The target is the FAD assembly factor SdhE from Hyphomicrobiales.

Target sequence: MTGTTHTSADLDTRRRRIMFRAWHRGMREMDLVFGGFCDAMIRDLNDVELDELETLMAENDQDLFKWIMGERPVPAEHDTAIYRRILAHRDQMTF

Starting minibinder, 65 residues: PSKSLLMLMMLPVVNKLKARGPNSSFYKEAKRIYEDAKKNVKDYTADELERVLREIRRIRRRQLQ

Backbone model:
Amino acid sequence: MTGTTHTSADLDTRRRRIMFRAWHRGMREMDLVFGGFCDAMIRDLNDVELDELETLMAENDQDLFKWIMGERPVPAEHDTAIYRRILAHRDQMTF
Amino acid sequence: PSKSLLMLMMLPVVNKLKARGPNSSFYKEAKRIYEDAKKNVKDYTADELERVLREIRRIRRRQLQ
Repeated sequence: MTGTTHTSADLDTRRRRIMFRAWHRGMREMDLVFGGFCDAMIRDLNDVELDELETLMAENDQDLFKWIMGERPVPAEHDTAIYRRILAHRDQMTF
Repeated sequence: PSKSLLMLMMLPVVNKLKARGPNSSFYKEAKRIYEDAKKNVKDYTADELERVLREIRRIRRRQLQ
């Protein structure tokens, strides 16, 4: 019996696409936030949560960074449970 | 590390300080230092922000002792 892996190899096509986009952004900080969040959580997200995540990830990295750092309030359309979970993950990150 | 990355590195530490004691002097001191760096980030070099990060980490260590 094989052990648990943390690669994207076991993921469905949608989750694999999200993982790729999370780790291949235009800004290293956003790779770390979204890639790290997805590494930890993507297997546990339901379809609604994946919808919210994809919608948020479609925003540009400079805006995302400013919201995540608290420089600007997050727009209402992104003020979701998934966004708050990303902030919680941010607060557990170590460097 | 870039200045943006250094700012991202500070935030989890400040928020852990807040969670342990939102009215504590440890949190208030770290928050003051963090907010100044955030407001004036273009006036800091990366080396200066790294020193800010070390100070915030030092405050966290004191809180836990």

Every structure and outcome described here comes from computation, with nothing measured.

## Round 1: M9R and R57N

Together, M9R and R57N are expected to reduce affinity. In the starting binder, Met9 on helix 1 rests against the target's Phe95, which Arg57 on helix 3 only grazes. The variant cannot be placed reliably on the target. Losing a hydrophobic partner for the aromatic ring is a plausible cause, but the two changes cannot be separated. The start remains the parent sequence.

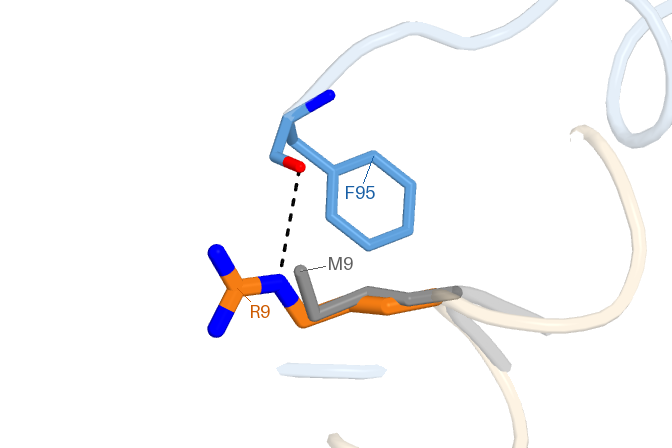
M9R beside target Phe95, with the old side chain in gray, the new one in orange and the target's residues in blue. Dashes in these pictures mark polar contacts in a single prediction; the discussion ignores those that don't recur across predictions.

## Round 2: K38W

K38W is predicted to be neutral. Lys38, on binder helix 2, skims the target's Met69, Gly70 and Glu71, whereas tryptophan lies against Phe65, Met69 and Glu71. The added contact brings no clear benefit here, and the change is not kept.

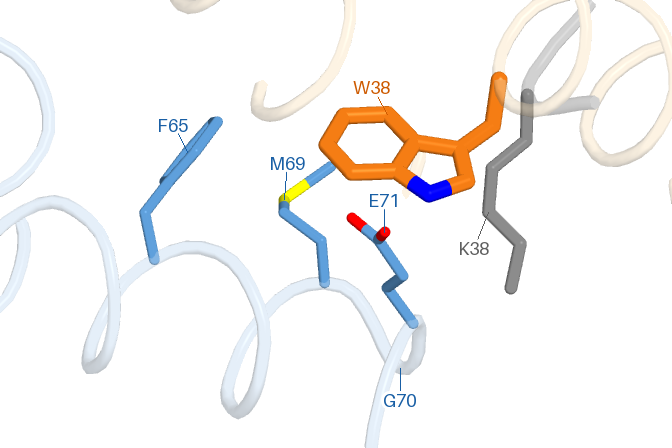
K38W with target Phe65, Met69, Gly70 and Glu71.

## Round 3: N15L

N15L is computed to be unfavorable. Asn15 on binder helix 1 hydrogen-bonds to the target's Asp91. Leucine still touches that residue but cannot make the bond, and the binder's Pro12 shifts from target Asp91 to Met93. A purely hydrocarbon side chain is probably a poor neighbor for the carboxylate, and Asn15 stays.

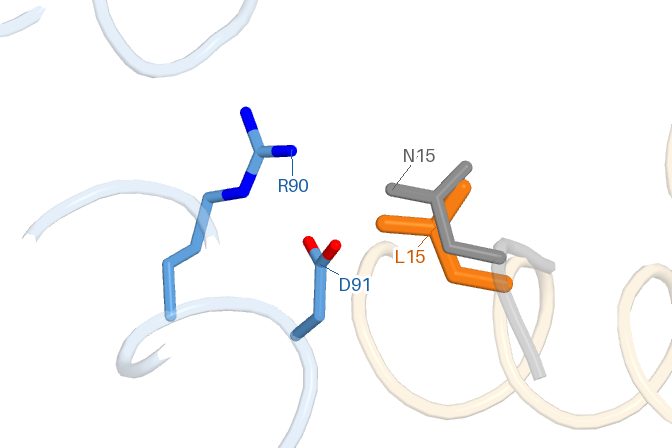
N15L with target Arg90 and Asp91.

## Round 4: K38T

The K38T variant is predicted to bind more weakly and is dropped. The short threonine makes no consistent contact, giving up lysine's light touch on target Met69, Gly70 and Glu71. Reach may matter here, although such marginal contacts explain the result only poorly.

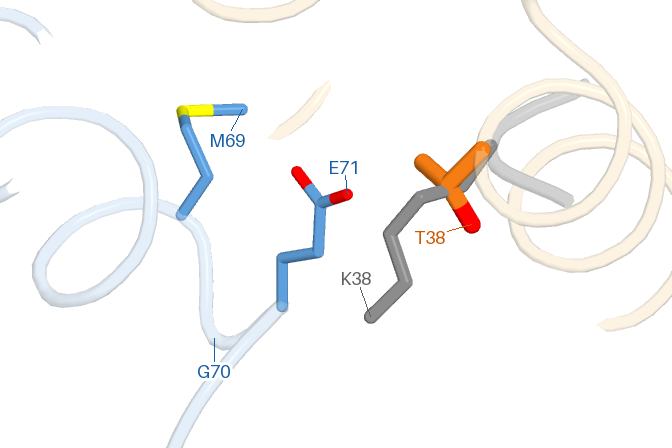
K38T with target Met69, Gly70 and Glu71.

## Round 5: L5M

L5M is expected to enhance affinity. Leu5, early in binder helix 1, touches the target's Glu29 and Phe95. Methionine instead lies along Arg28, Glu29 and Leu32 in a target helix, keeping the backbone hydrogen bond to Glu29. Its longer, unbranched chain probably follows this surface better.

Elsewhere, the binder's Ser4 goes from touching target Glu29 to hydrogen-bonding with it, and binder Arg57 gains a hydrogen bond to the backbone of target Phe95. This variant becomes the parent sequence.

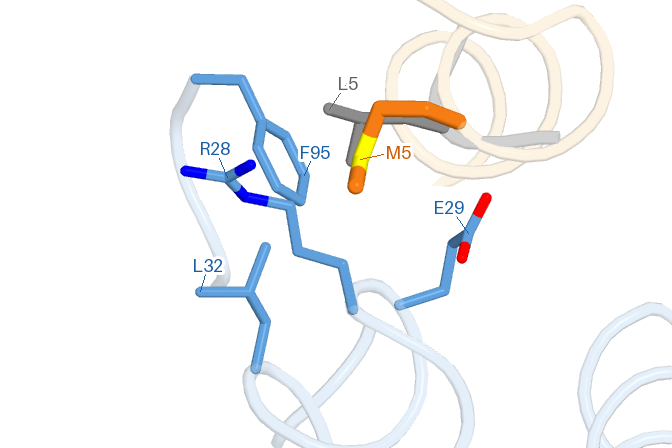
L5M with target Arg28, Glu29, Leu32 and Phe95.

## Round 6: M5N

M5N is predicted to be strongly deleterious. No dependable bound arrangement emerges, so the explanation rests on what Met5 does in the parent sequence. Asparagine is shorter and polar, and presumably cannot cover target Leu32 and the aliphatic parts of Arg28 and Glu29. Met5 stays.

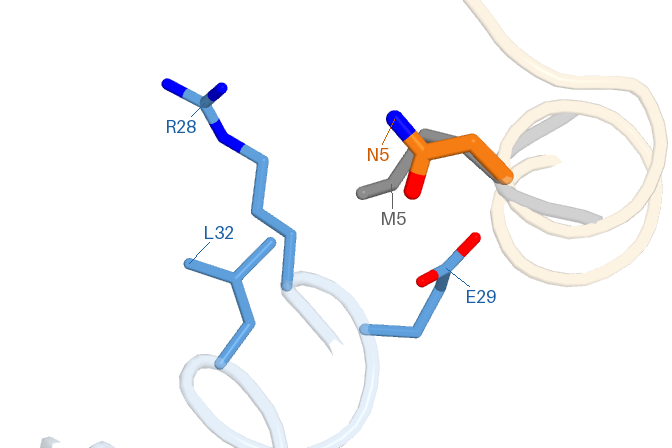
M5N laid onto the parent sequence's pose, with target Arg28, Glu29 and Leu32.

## Round 7: P12V and K38W

With P12V and K38W, the binder is predicted to bind much more tightly. Pro12 on helix 1 contacts target Asp91 and Met93, while valine meets Arg90, Asp91 and Phe95. Valine also supplies the backbone NH that proline lacks, which may steady the helix. Trp38 again covers target Phe65, Met69 and Glu71.

The binder's Tyr34 now leans on target Met69 and hydrogen-bonds to its backbone, and binder Leu8 trades target Val33 for Arg90. Binder Leu11 loses its contact with Arg90, and binder Arg57 its bond to Phe95.

Since K38W is neutral in round 2, Val12 is a tempting explanation. That round has a different parent sequence, however, and the two changes may cooperate. Both are carried forward.

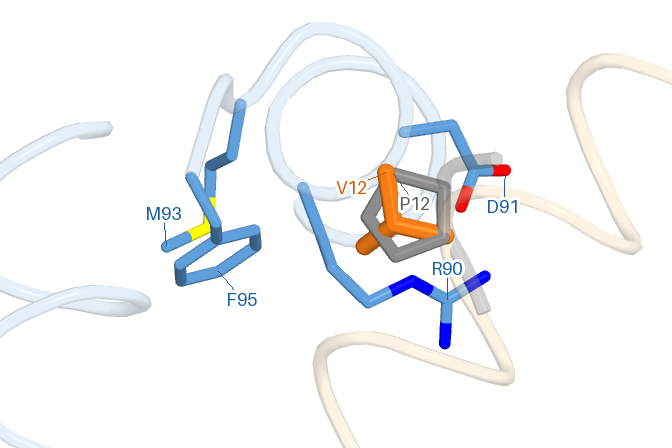
P12V with target Arg90, Asp91, Met93 and Phe95.

## Round 8: L8V and M9S

The pair L8V and M9S is computed to be highly unfavorable and is discarded. On binder helix 1, Leu8 spans target Glu29, Met69, Arg90 and Phe95, while Met9 adds to the cover on Phe95. The variant's placement is uncertain. Shortening both side chains probably strips hydrophobic bulk from the middle of the interface, though the share of each is unknown.

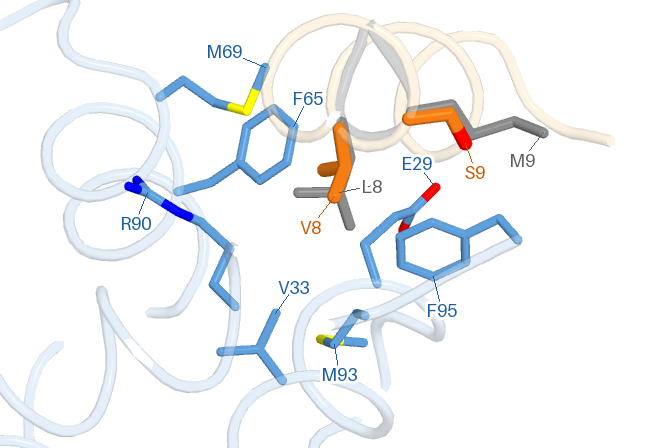
L8V and M9S with target residues including Glu29, Met69, Arg90 and Phe95.

## Round 9: M5K and Y34V

Combining M5K with Y34V is expected to reduce affinity sharply. There is no trustworthy complex to inspect. Lysine puts a charge where the binder's Met5 meets target Arg28 and Leu32, and valine on helix 2 lacks the ring and hydroxyl that Tyr34 offers target Met69. Either could be responsible, and neither is kept.

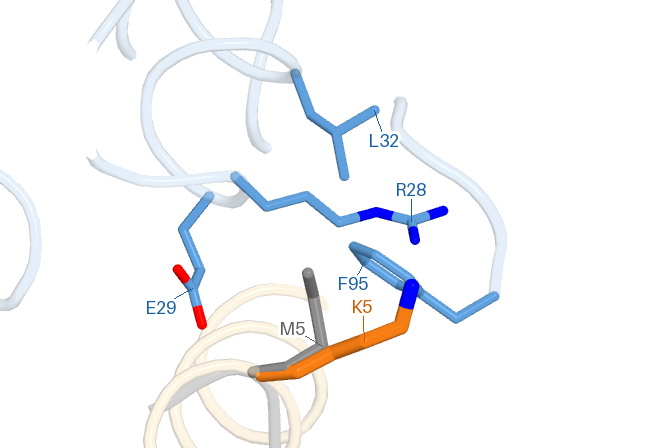
M5K laid onto the parent sequence's pose, with target Arg28, Glu29, Leu32 and Phe95.

## Round 10: L8V

L8V alone is predicted to be strongly deleterious. Valine retains target Glu29 and Met69 and picks up Phe65, but no longer reaches Arg90 or Phe95. The binder's Leu11 regains contact with Arg90, evidently without making up the difference. Valine seems too short to bridge the site, and this change could by itself account for round 8. Leu8 stays.

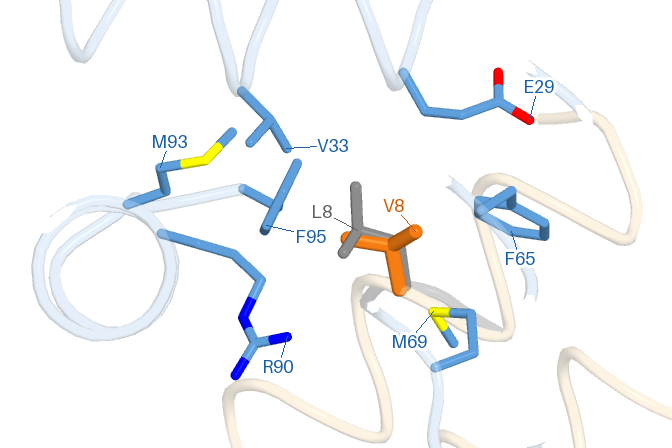
L8V with target residues including Glu29, Phe65, Met69, Arg90 and Phe95.

## Round 11: S4H and M5N

A variant carrying S4H and M5N is predicted to bind far more weakly. In the parent sequence, Ser4 on helix 1 hydrogen-bonds to target Glu29 and touches Phe65, but the variant has no well-defined binding mode for comparison. M5N is already very costly in round 6, so this says little about histidine. Both changes are dropped.

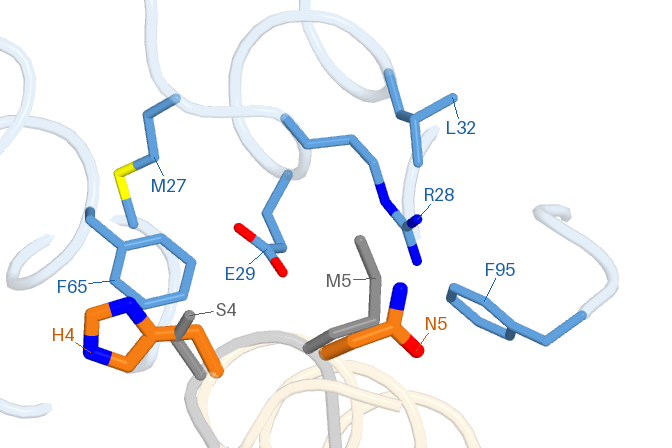
S4H and M5N with target Met27, Arg28, Glu29, Leu32, Phe65 and Phe95.

## Round 12: Y34F

Y34F is expected to leave affinity about the same. Phenylalanine keeps the ring against target Met69 but loses the hydrogen bond to its backbone, while binder Leu11 gains contact with target Arg90. The hydroxyl therefore looks dispensable. With no clear gain, the parent sequence keeps Tyr34.

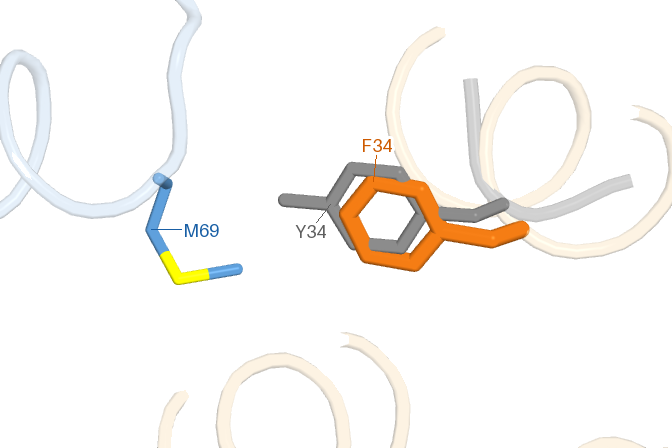
Y34F with target Met69.

## Round 13: L8M

L8M is computed to be unfavorable. Methionine keeps leucine's target partners, Glu29, Met69, Arg90 and Phe95, and adds Val33, so the contacts do not explain the loss. Leucine's branched, less flexible shape may simply fit better, and it is retained.

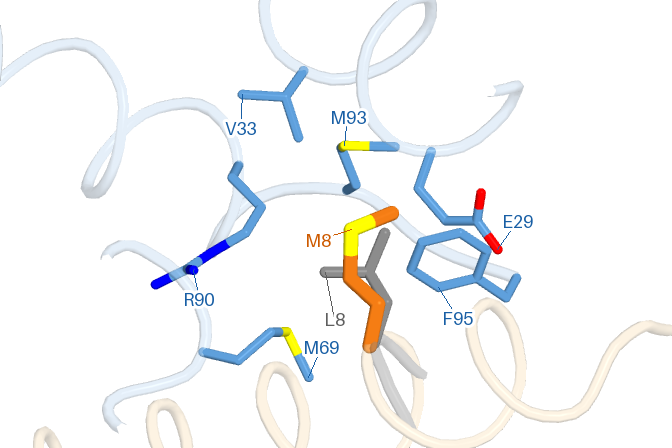
L8M with target Glu29, Val33, Met69, Arg90, Met93 and Phe95.

## Round 14: M5L and W38K

M5L together with W38K is expected to reduce affinity. Leu5 holds on to target Glu29 but loses Arg28 and Leu32. Lys38 only brushes the target around Met69, and binder Tyr34 loses both its packing and its hydrogen bond there. This suggests that Trp38 helps seat helix 2, although the cost cannot be assigned to either change. The parent sequence is unchanged.

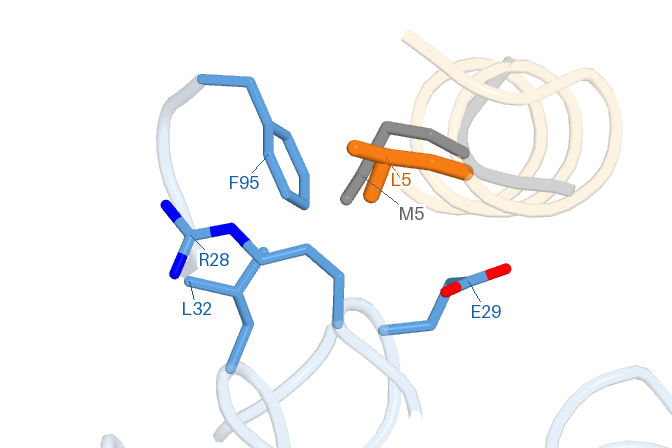
M5L with target Arg28, Glu29, Leu32 and Phe95.

## Round 15: M9G and R57E

M9G with R57E is predicted to be strongly deleterious. Gly9 hardly meets target Phe95, and Glu57 has no lasting target contact. Binder Met5 picks up Phe95, but hydrogen bonds are lost from binder Ser4 to target Glu29 and from binder Lys16 to the backbone of target Met93.

Glycine probably both uncovers the aromatic ring and loosens helix 1. As in round 1, though, position 57 changes too, and its charge reversal may contribute. Neither change is kept.

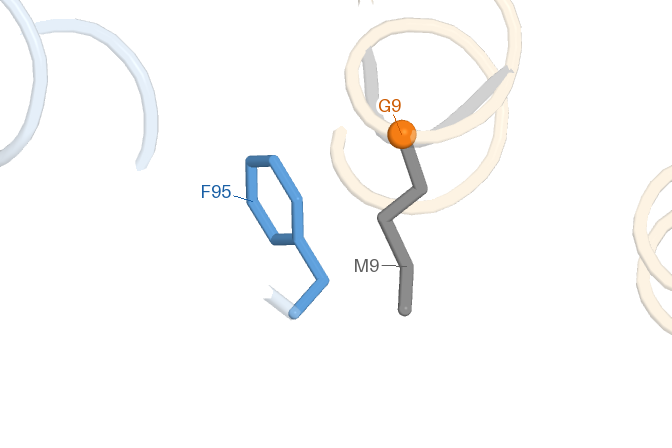
M9G with target Phe95.

## Round 16: S4M

S4M is computed to be neutral. Methionine gives up serine's hydrogen bond to target Glu29 and instead nestles against Met27, Glu29 and Phe65. Binder Lys16 also loses its bond to the backbone of target Met93. The new packing may roughly offset the lost polar contacts, and Ser4 stays.

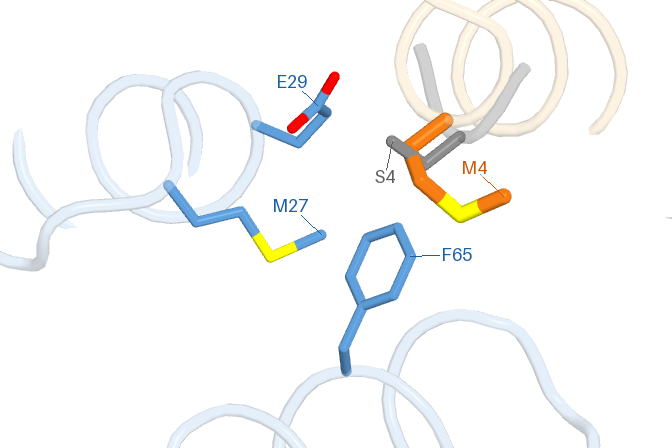
S4M with target Met27, Glu29 and Phe65.

## Round 17: L8D

L8D is expected to reduce affinity greatly and is discarded. The variant finds no convincing position on the target. Aspartate would put a short, charged side chain between target Met69 and Phe95, close to the acidic Glu29, so lost packing and a poorly accommodated charge are both likely penalties.

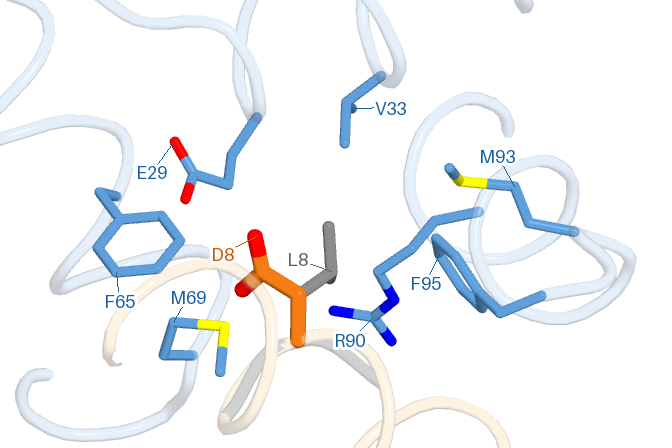
L8D laid onto the parent sequence's pose, with target residues including Glu29, Met69, Arg90 and Phe95.

## Round 18: N15K

N15K is predicted to be beneficial. Lysine gives up asparagine's hydrogen bond to target Asp91 and lies along both Arg90 and Asp91. Binder Leu11 gains contact with target Arg90 and binder Lys16 with target Gln92, while binder Val12 loses Asp91.

The new positive charge sits close to that of Arg90, which would normally be a drawback. The longer chain's packing and the nearby Asp91 carboxylate may outweigh it, and the uncharged leucine of round 3 would lack that attraction. This variant becomes the parent sequence.

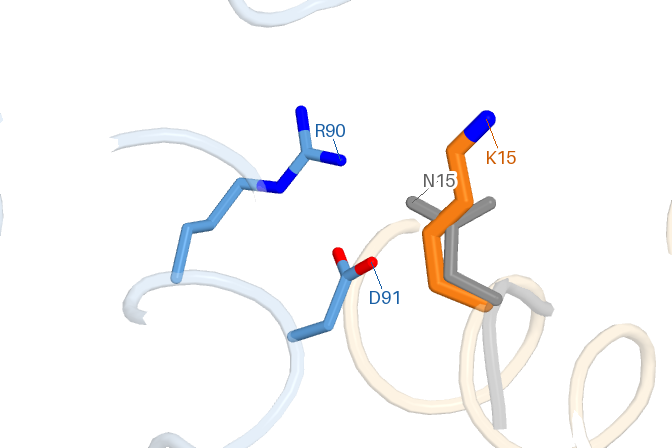
N15K with target Arg90 and Asp91.

## Round 19: M5L

With M5L alone, the binder is predicted to bind more weakly. Leucine keeps the contact and backbone hydrogen bond with target Glu29 but again loses Arg28 and Leu32. New contacts from binder Ser4 to target Glu29 and from binder Leu8 to target Val33 apparently do not compensate. The result mirrors round 5, and Met5 stays.

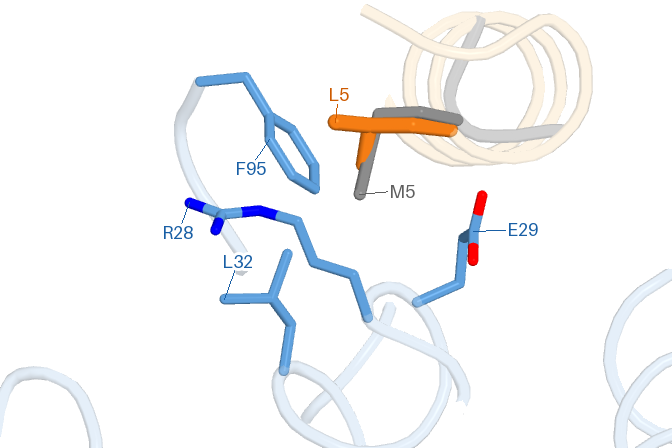
M5L with target Arg28, Glu29, Leu32 and Phe95.

## What the predictions favor

The best design overall comes from round 18 and carries L5M, P12V, N15K and K38W. It is predicted to bind much more tightly than the start, and its interface is modelled with confidence.

Final sequence: PSKSMLMLMMLVVVKKLKARGPNSSFYKEAKRIYEDAWKNVKDYTADELERVLREIRRIRRRQLQ

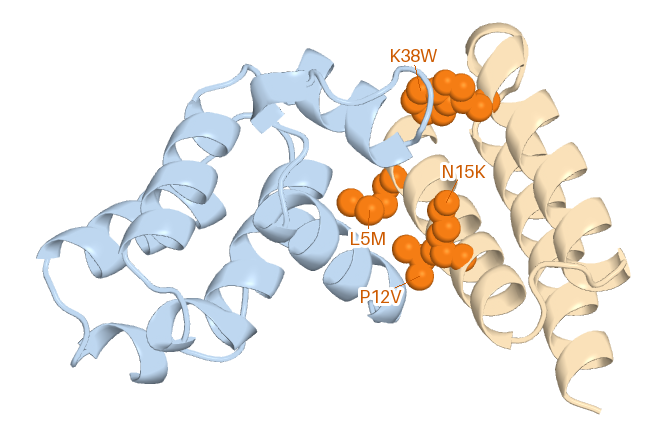
The whole final complex, with the target in pale blue, the binder in pale orange and the side chains that differ from the start as orange spheres.

The predictions favor a binder whose first helix presents a closely fitted hydrophobic face. Position 8 prefers leucine, which bridges target Glu29, Met69, Arg90 and Phe95, while position 5 prefers methionine, which reaches target Arg28 and Leu32. Swapping leucine and methionine is unfavorable at either position. Binder Met9 and Val12 complete the cover on target Phe95, although the evidence for each comes only from paired changes.

Around that core, binder position 15 favors lysine over asparagine, and asparagine over leucine, beside target Arg90 and Asp91. Position 4 accepts either serine or methionine. On helix 2, the best design sets aromatic rings against target Met69: tyrosine at 34, where phenylalanine does about as well, and tryptophan at 38, which features in a gain only alongside Val12.

The predictions argue most clearly against short or charged side chains at binder position 8 and a short polar one at position 5. They also disfavor threonine at 38, and replacing Met9 and Arg57 together.